Scientist: The target is an antitoxin VbhA domain-containing protein from an unclassified Hymenobacter.

Target sequence: MASPEFTPFPPDLPPAERQARLKRQSHVTWGVAIATIAGAAPSPIVLDALQGYIDGEQSLEDLMALYNPSEADTQALAATVRREKFTR

Starting nanobody, numbered sequentially: QVQLQESGGGLVQTGGSLRLSCKASGRFFSTDDVAWSRQAPGKQREFVASIDSDGTITYYSGSVKGRFTVSRDNAKETVYLQMNDLKPEDSAVYYCAALELEEEGDQVIGLDYWGRGTQVTVSS

Predicted structure:
């Protein structure tokens, strides 16, 4: 099994923000896994976008507006959105 | 290591129903999210349905929504896929996979385990 590796957190990240990034990363890891199970592993471009979501620099709403959800390489983003909506 | 086994596949006529089961051996299944996928000959594997560890959150692909229902019975360590109103395009090998999320330092990683698959054939 291969999970993508995301950028390590800055060493002085406040504890509350560290926990928030771990939560967002859990949504992304789920979404990537679901897409990979479906045979639609995300492209590097989509992985970079998901890194921005983890870092708090991009909302999932903004990312969905930038990508065509019918494209195979966006399945990880769509699955991440579904997970975030239901694990709040 | 988790071993998954699907069962319940078979031959059924268009409009019929089948229920697939996915069981784990070697560990508790109740802490894992589970997904069903399928693959027909010559086609890419596609996502079918998923269910979270306590059975509260489910997802379905558009092609099966309204016809398939995923559920789980954690006391029996079993996940089910109820397939109703089956169509020939549903014919495929169906796989279950378990997904465990783990924090490792600054990463959340996924560990996935697969079953061997069960054949579903829907005749016209």
């Amino acid at each position: 099994m291969a999970s993508p590796e995301f950028t390590p957190f800055p060493p002085d990240l406040p504890p509350a923000e560290r926990q928030a990034r771990l939560k967002r990363q859990s949504h992304v890891t789920w979404g990537v896994a679901i897409a990979t199970i479906a045979g639609a592993a995300p492209s590097p471009i989509v992985l970079d976008a998901l890194q921005g979501y983890i870092d708090g620099e991009q909302s999932l709403e903004d990312l969905m507006a930038l990508y065509n959800p019918s494209e195979a390489d966006t399945q990880a983003l769509a699955a991440t959105v579904r997970r975030e909506k239901f694990t709040r | 290591q988790v071993q998954l086994q699907e069962s319940g596949g078979g031959l059924v006529q268009t409009g019929g129903s089948l229920r697939l089961s996915c069981k784990a051996s070697g560990r508790f299944f109740s802490t894992d999210d589970v997904a069903w996928s399928r693959q027909a000959p010559g086609k890419q594997r596609e996502f079918v349905a998923s269910i979270d560890s306590d059975g509260t959150i489910t997802y379905y692909s558009g092609s099966v929504k309204g016809r398939f229902t995923v559920s789980r019975d954690n006391a029996k360590e079993t996940v089910y896929l109820q397939m109703n109103d089956l169509k020939p395009e549903d014919s495929a090998v169906y796989y279950c996979a378990a997904l465990e999320l783990e924090e490792e330092g600054d990463q959340v990683i996924g560990l996935d385990y697969w079953g061997r698959g069960t054949q579903v054939t829907v005749s016209s």

All structures and binding outcomes here are computed, and none has been measured.

Do the binder changes Ile57 to Ser and Gln107 to Arg tend to improve or spoil binding?

Colleague: They tend to spoil predicted binding. Ile57 in CDR2 rests against target Phe86, and Gln107 in CDR3 hydrogen-bonds to the backbone of target Phe6. The variant cannot be placed reliably, so the cause is unclear.

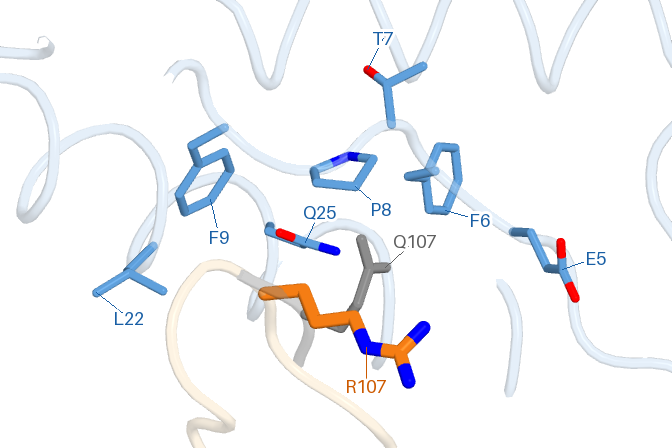
Gln107 to Arg near target Phe6 and Gln25, with the old side chain gray, the new one orange and target residues blue. Each close-up shows one of several predicted models, with close polar atoms joined by dashes; some don't hold up in repeat predictions, and the text doesn't count them.

Scientist: What do Asp33 to Tyr and Val108 to Lys do to affinity?

Colleague: They lower predicted affinity sharply. Asp33 in CDR1 forms a salt bridge with target Arg83, while Val108 nestles against target Leu22, Gln25 and Ser26. No dependable pose emerges, but losing that charge pair or crowding a lysine into valine's place could each hurt.

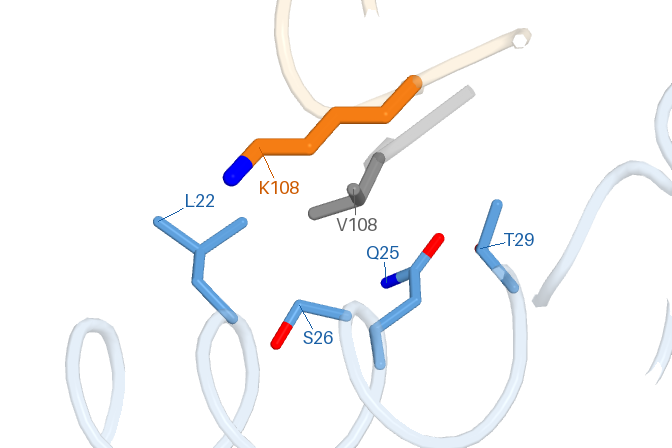
Val108 to Lys, overlaid on the parent's pose, near target Leu22, Gln25, Ser26 and Thr29.

Scientist: Do Ser50 to Tyr and Leu99 to Val improve binding, or are they a liability?

Colleague: Neither; they're predicted to be neutral. Position 50 still meets target Trp30, and position 99 keeps target Trp30 and Ala33. Binder Leu101 gains contacts without evident benefit, so the parent sequence stays.

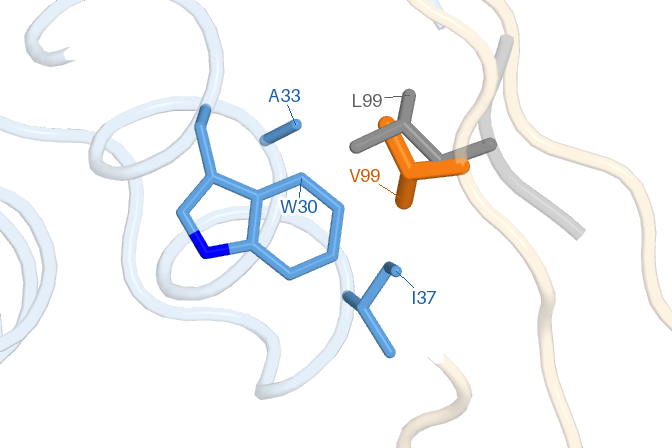
Leu99 to Val beside target Trp30, Ala33 and Ile37.

Scientist: How would Asp33 to Thr and Leu101 to Val change engagement?

Colleague: They weaken modelled engagement, and the pose is uncertain. Threonine cannot supply the charge that pairs with target Arg83, and the shorter valine may fall short of target Thr29, which Leu101 touches.

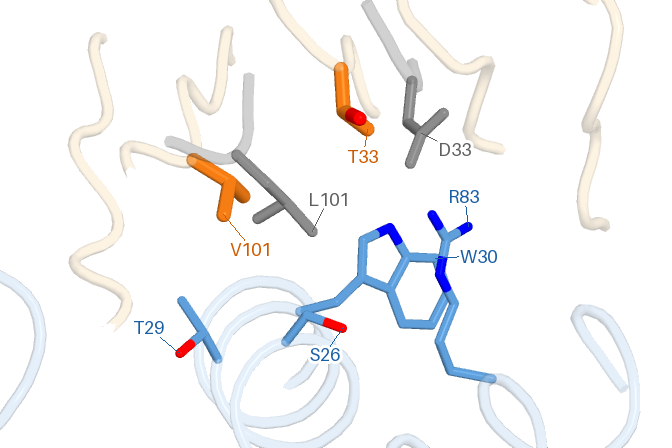
Asp33 to Thr and Leu101 to Val near target Thr29, Trp30 and Arg83.

Scientist: Do Glu103 to Ile, Ile109 to Gln and Leu111 to Met tend to help or spoil binding?

Colleague: They seem to do neither in the predictions. In CDR3, positions 103 and 109 go from packing against target Leu22 and Ser3 to grazing them, and Met111 only brushes target Met1. None is kept.

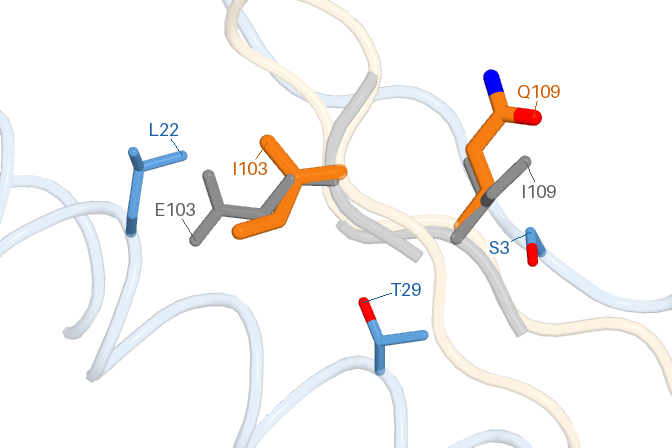
Ile109 to Gln and Glu103 to Ile near target Ser3, Leu22 and Thr29.

Scientist: What do Gln107 to Thr and Gly110 to Ala do to affinity?

Colleague: They raise predicted affinity, and both enter the parent sequence. Thr107 gives up target Phe6, while Ala110 keeps the backbone hydrogen bond to target Ser3. Binder Ala35 and Leu99 now reach target Ile37. Threonine and alanine have less freedom than the residues they replace, so the loop may settle better.

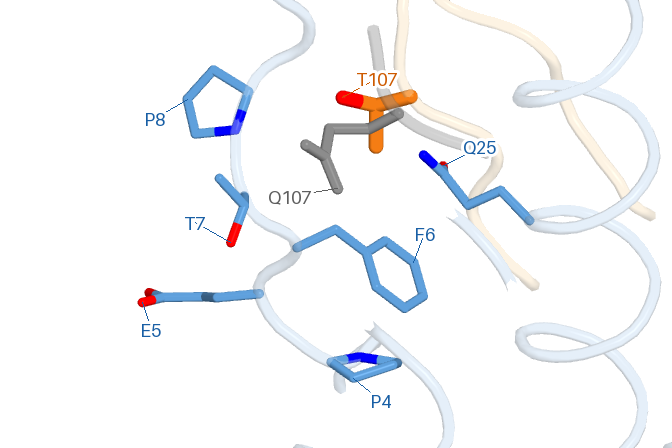
Gln107 to Thr near target Phe6 and Gln25.

Scientist: Are Ile57 to Thr and Leu101 to Asp an improvement or a liability?

Colleague: A serious predicted liability, with no trustworthy pose. Ile57 lies against target Phe86, and Leu101 skims target Trp30 and its neighbours. A carboxylate beside that ring may be costly to strip of water, though either change could be responsible.

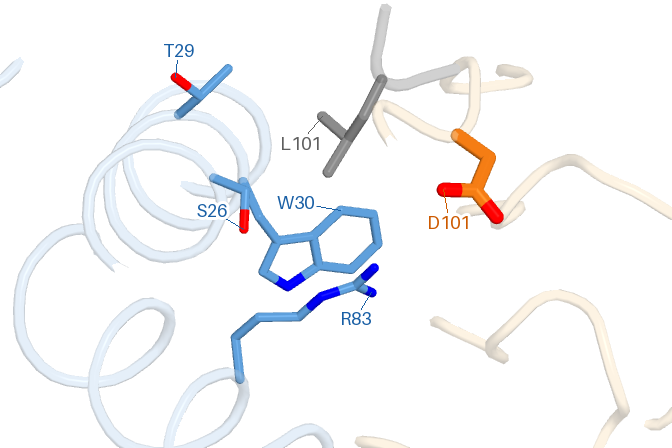
Leu101 to Asp, overlaid on the parent's pose, near target Ser26, Thr29, Trp30 and Arg83.

Scientist: How would Asp33 to Phe, Leu101 to Glu and Ile109 to Gln affect engagement?

Colleague: They weaken modelled engagement greatly, leaving the placement unresolved. Gln109 appeared earlier in a neutral variant, so I suspect the lost salt bridge to target Arg83 or the new charge near target Trp30.

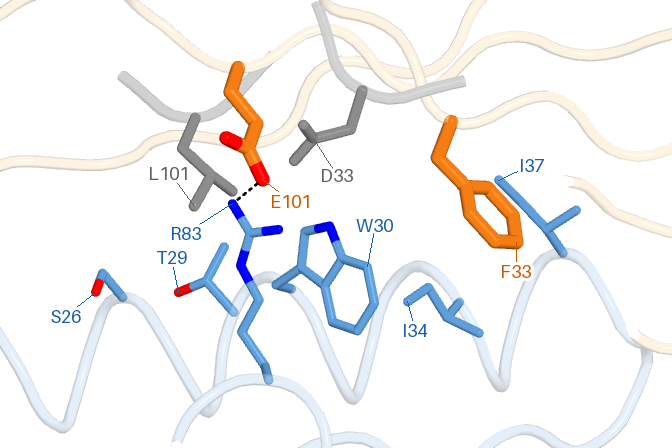
Asp33 to Phe and Leu101 to Glu near target Trp30, Ile34 and Arg83.

Scientist: Do Ser50 to Ile and Leu101 to Met tend to improve binding or spoil it?

Colleague: They tend to spoil it, as predicted. Ile50 presses more closely on target Trp30 and Ile34, and Met101 on target Thr29 and Trp30. But binder Tyr59 loses its hydrogen bond to target Arg82, and binder Phe47 leaves target Ala38. Closer local packing may come at the expense of the overall fit.

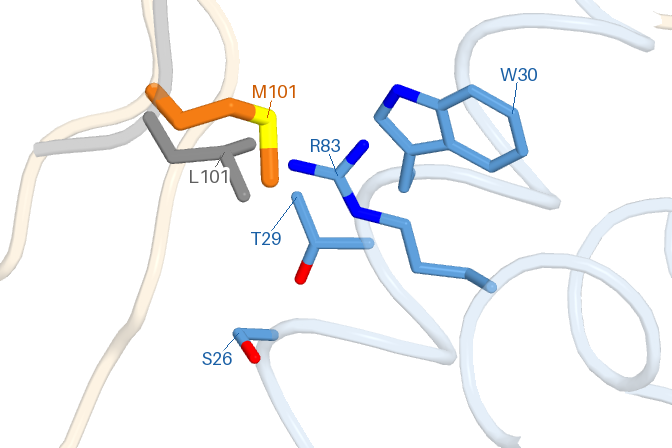
Leu101 to Met beside target Thr29 and Trp30.

Scientist: What do Tyr59 to Gly and Asp112 to Ile do to affinity?

Colleague: They raise predicted affinity, and both carry forward. Gly59 abandons target Arg82. Asp112 hydrogen-bonded to the backbone of target Met1, whereas Ile112 packs against target Ala33, Thr36 and Ile37, and binder Ala97 also reaches that isoleucine. Covering this largely nonpolar helix face plausibly outweighs the losses.

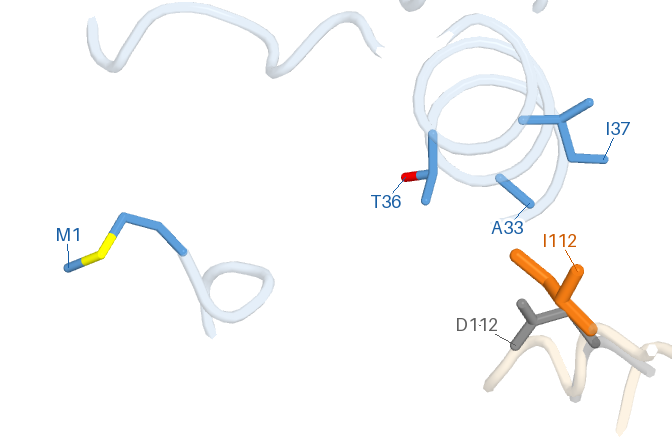
Asp112 to Ile near target Met1, Ala33, Thr36 and Ile37.

Scientist: Do Asp33 to Tyr, Ile57 to Leu and Leu101 to Tyr help, or are they a liability?

Colleague: They're a major liability in the model. Leu57 keeps target Phe86, and Tyr101 keeps target Trp30. Tyr33 packs against target Trp30 and Ile34, but forfeits aspartate's hydrogen bond to the tryptophan and salt bridge to target Arg83. Added packing seems a poor substitute for those polar contacts.

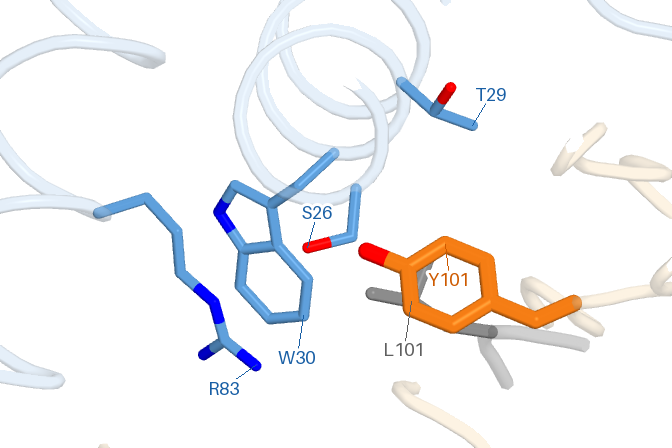
Leu101 to Tyr near target Trp30 and Arg83.

Scientist: How would Asp32 to Tyr, Gly59 to Tyr and Glu103 to Gln change engagement?

Colleague: They strengthen predicted engagement, and all join the parent sequence. The restored Tyr59 meets target Trp30, Arg82 and Phe86 and hydrogen-bonds to the arginine's backbone. Gln103 sits closer to target Leu22, while position 32 remains out of contact. Tyrosine's return is a likely contributor, though it isn't tested alone.

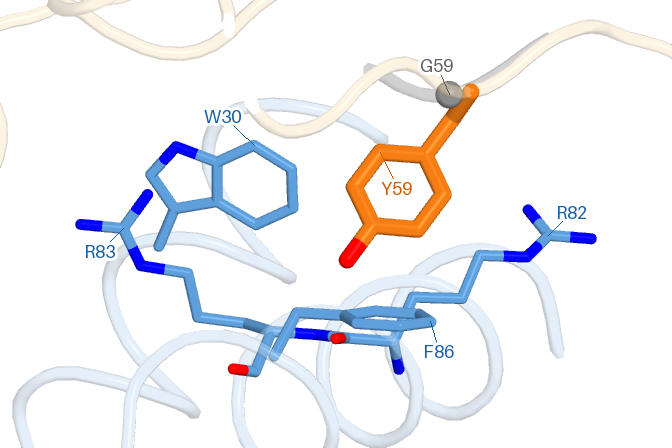
Gly59 to Tyr among target Trp30, Arg82, Arg83 and Phe86.

Scientist: Do Asp54 to Ser, Ile57 to Asn and Leu99 to Ile tend to improve or spoil binding?

Colleague: They tend to improve predicted binding, and all are kept. Position 54 stays clear of the target, and Asn57 still meets target Phe86. Ile99 trades target Trp30 for Ile37 while holding Ala33 and Ile34. Binder Tyr59 retains only its packing on target Arg82, so the contacts don't readily explain the gain.

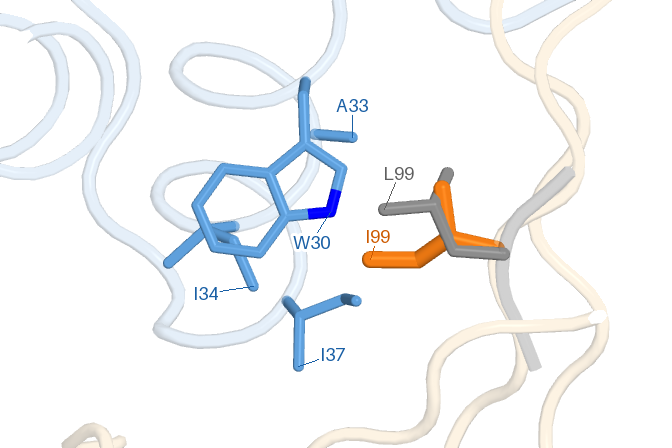
Leu99 to Ile beside target Trp30, Ala33, Ile34 and Ile37.

Scientist: What do Phe28 to Thr, Thr31 to Arg and Glu102 to Tyr do to affinity?

Colleague: Nothing meaningful; predicted affinity holds steady. None of these positions engages the target before or after, although binder Ile109 slips off target Ser3. The parent sequence stands.

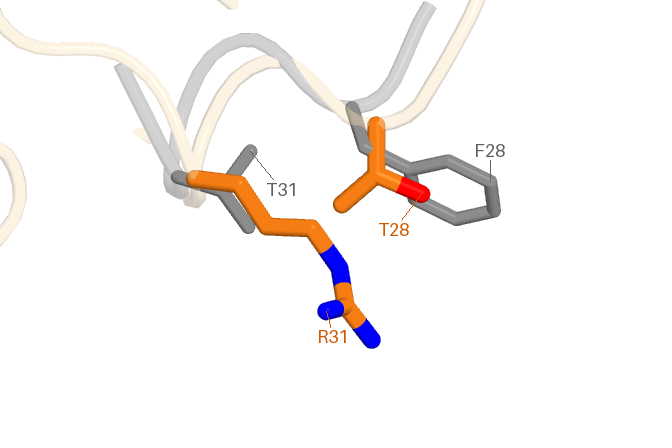
Phe28 to Thr and Thr31 to Arg, with no target residue close enough to draw.

Scientist: Are Phe28 to Thr and Thr31 to Arg alone an improvement or a liability?

Colleague: Neither, by prediction, and they aren't kept. Both CDR1 positions remain out of contact, and the comparison suggests Glu102 to Tyr mattered little too.

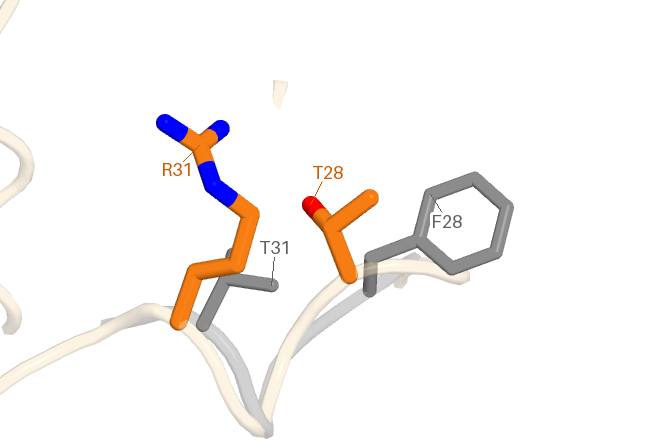
Phe28 to Thr and Thr31 to Arg, without any target residue in drawing range.

Scientist: How would Leu101 to Phe and Asp106 to Leu change engagement?

Colleague: They weaken modelled engagement severely. Phe101 keeps target Trp30 and adds Thr29. Leu106 lies along target Pro8, Phe9 and Pro11, but loses aspartate's salt bridge to target Arg18 and backbone hydrogen bond to target Gln25. That lost anchor is a plausible cause, though the larger ring at 101 may share the blame.

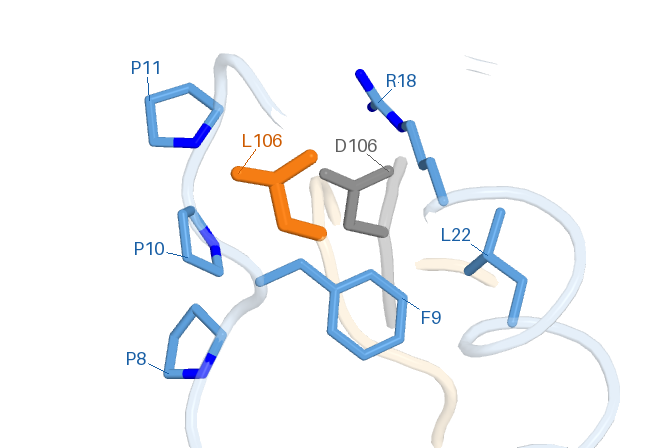
Asp106 to Leu near target Pro8, Phe9, Pro11 and Arg18.

Scientist: Which design comes out best overall?

Colleague: The one completed by Ser54, Asn57 and Ile99, which also carries Tyr32, Gln103, Thr107, Ala110 and Ile112. It has a confident modelled interface and is predicted to bind far better than the start.

Final sequence: QVQLQESGGGLVQTGGSLRLSCKASGRFFSTYDVAWSRQAPGKQREFVASIDSSGTNTYYSGSVKGRFTVSRDNAKETVYLQMNDLKPEDSAVYYCAAIELEQEGDTVIALIYWGRGTQVTVSS

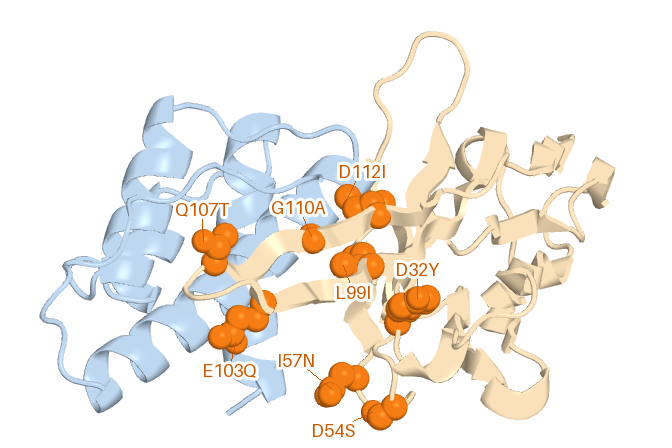
The final complex, with the target pale blue, the binder pale orange and side chains that differ from the start as orange spheres.

Scientist: So what does this target want from a binder?

Colleague: The predictions favor aspartates at binder positions 33 and 106, paired with target Arg83 and Arg18. They favor nonpolar cover over target Ala33, Ile34 and Ile37, supplied by binder Ile99, Ile112, Phe47 and Trp114. Binder Leu101 suits target Trp30, Tyr59 lies against target Arg82, and position 57 can meet target Phe86 without being hydrophobic. In CDR3, Val108 and Ala110 provide backbone hydrogen bonds, with compact Thr107 alongside.

Avoid trading either aspartate for an uncharged side chain, or putting positive charge at 107 or 108. Leave Leu101 in place too, since every variant replacing it fares worse, whether the newcomer is acidic, aromatic or aliphatic. Because the changes come in groups, each preference remains an inference.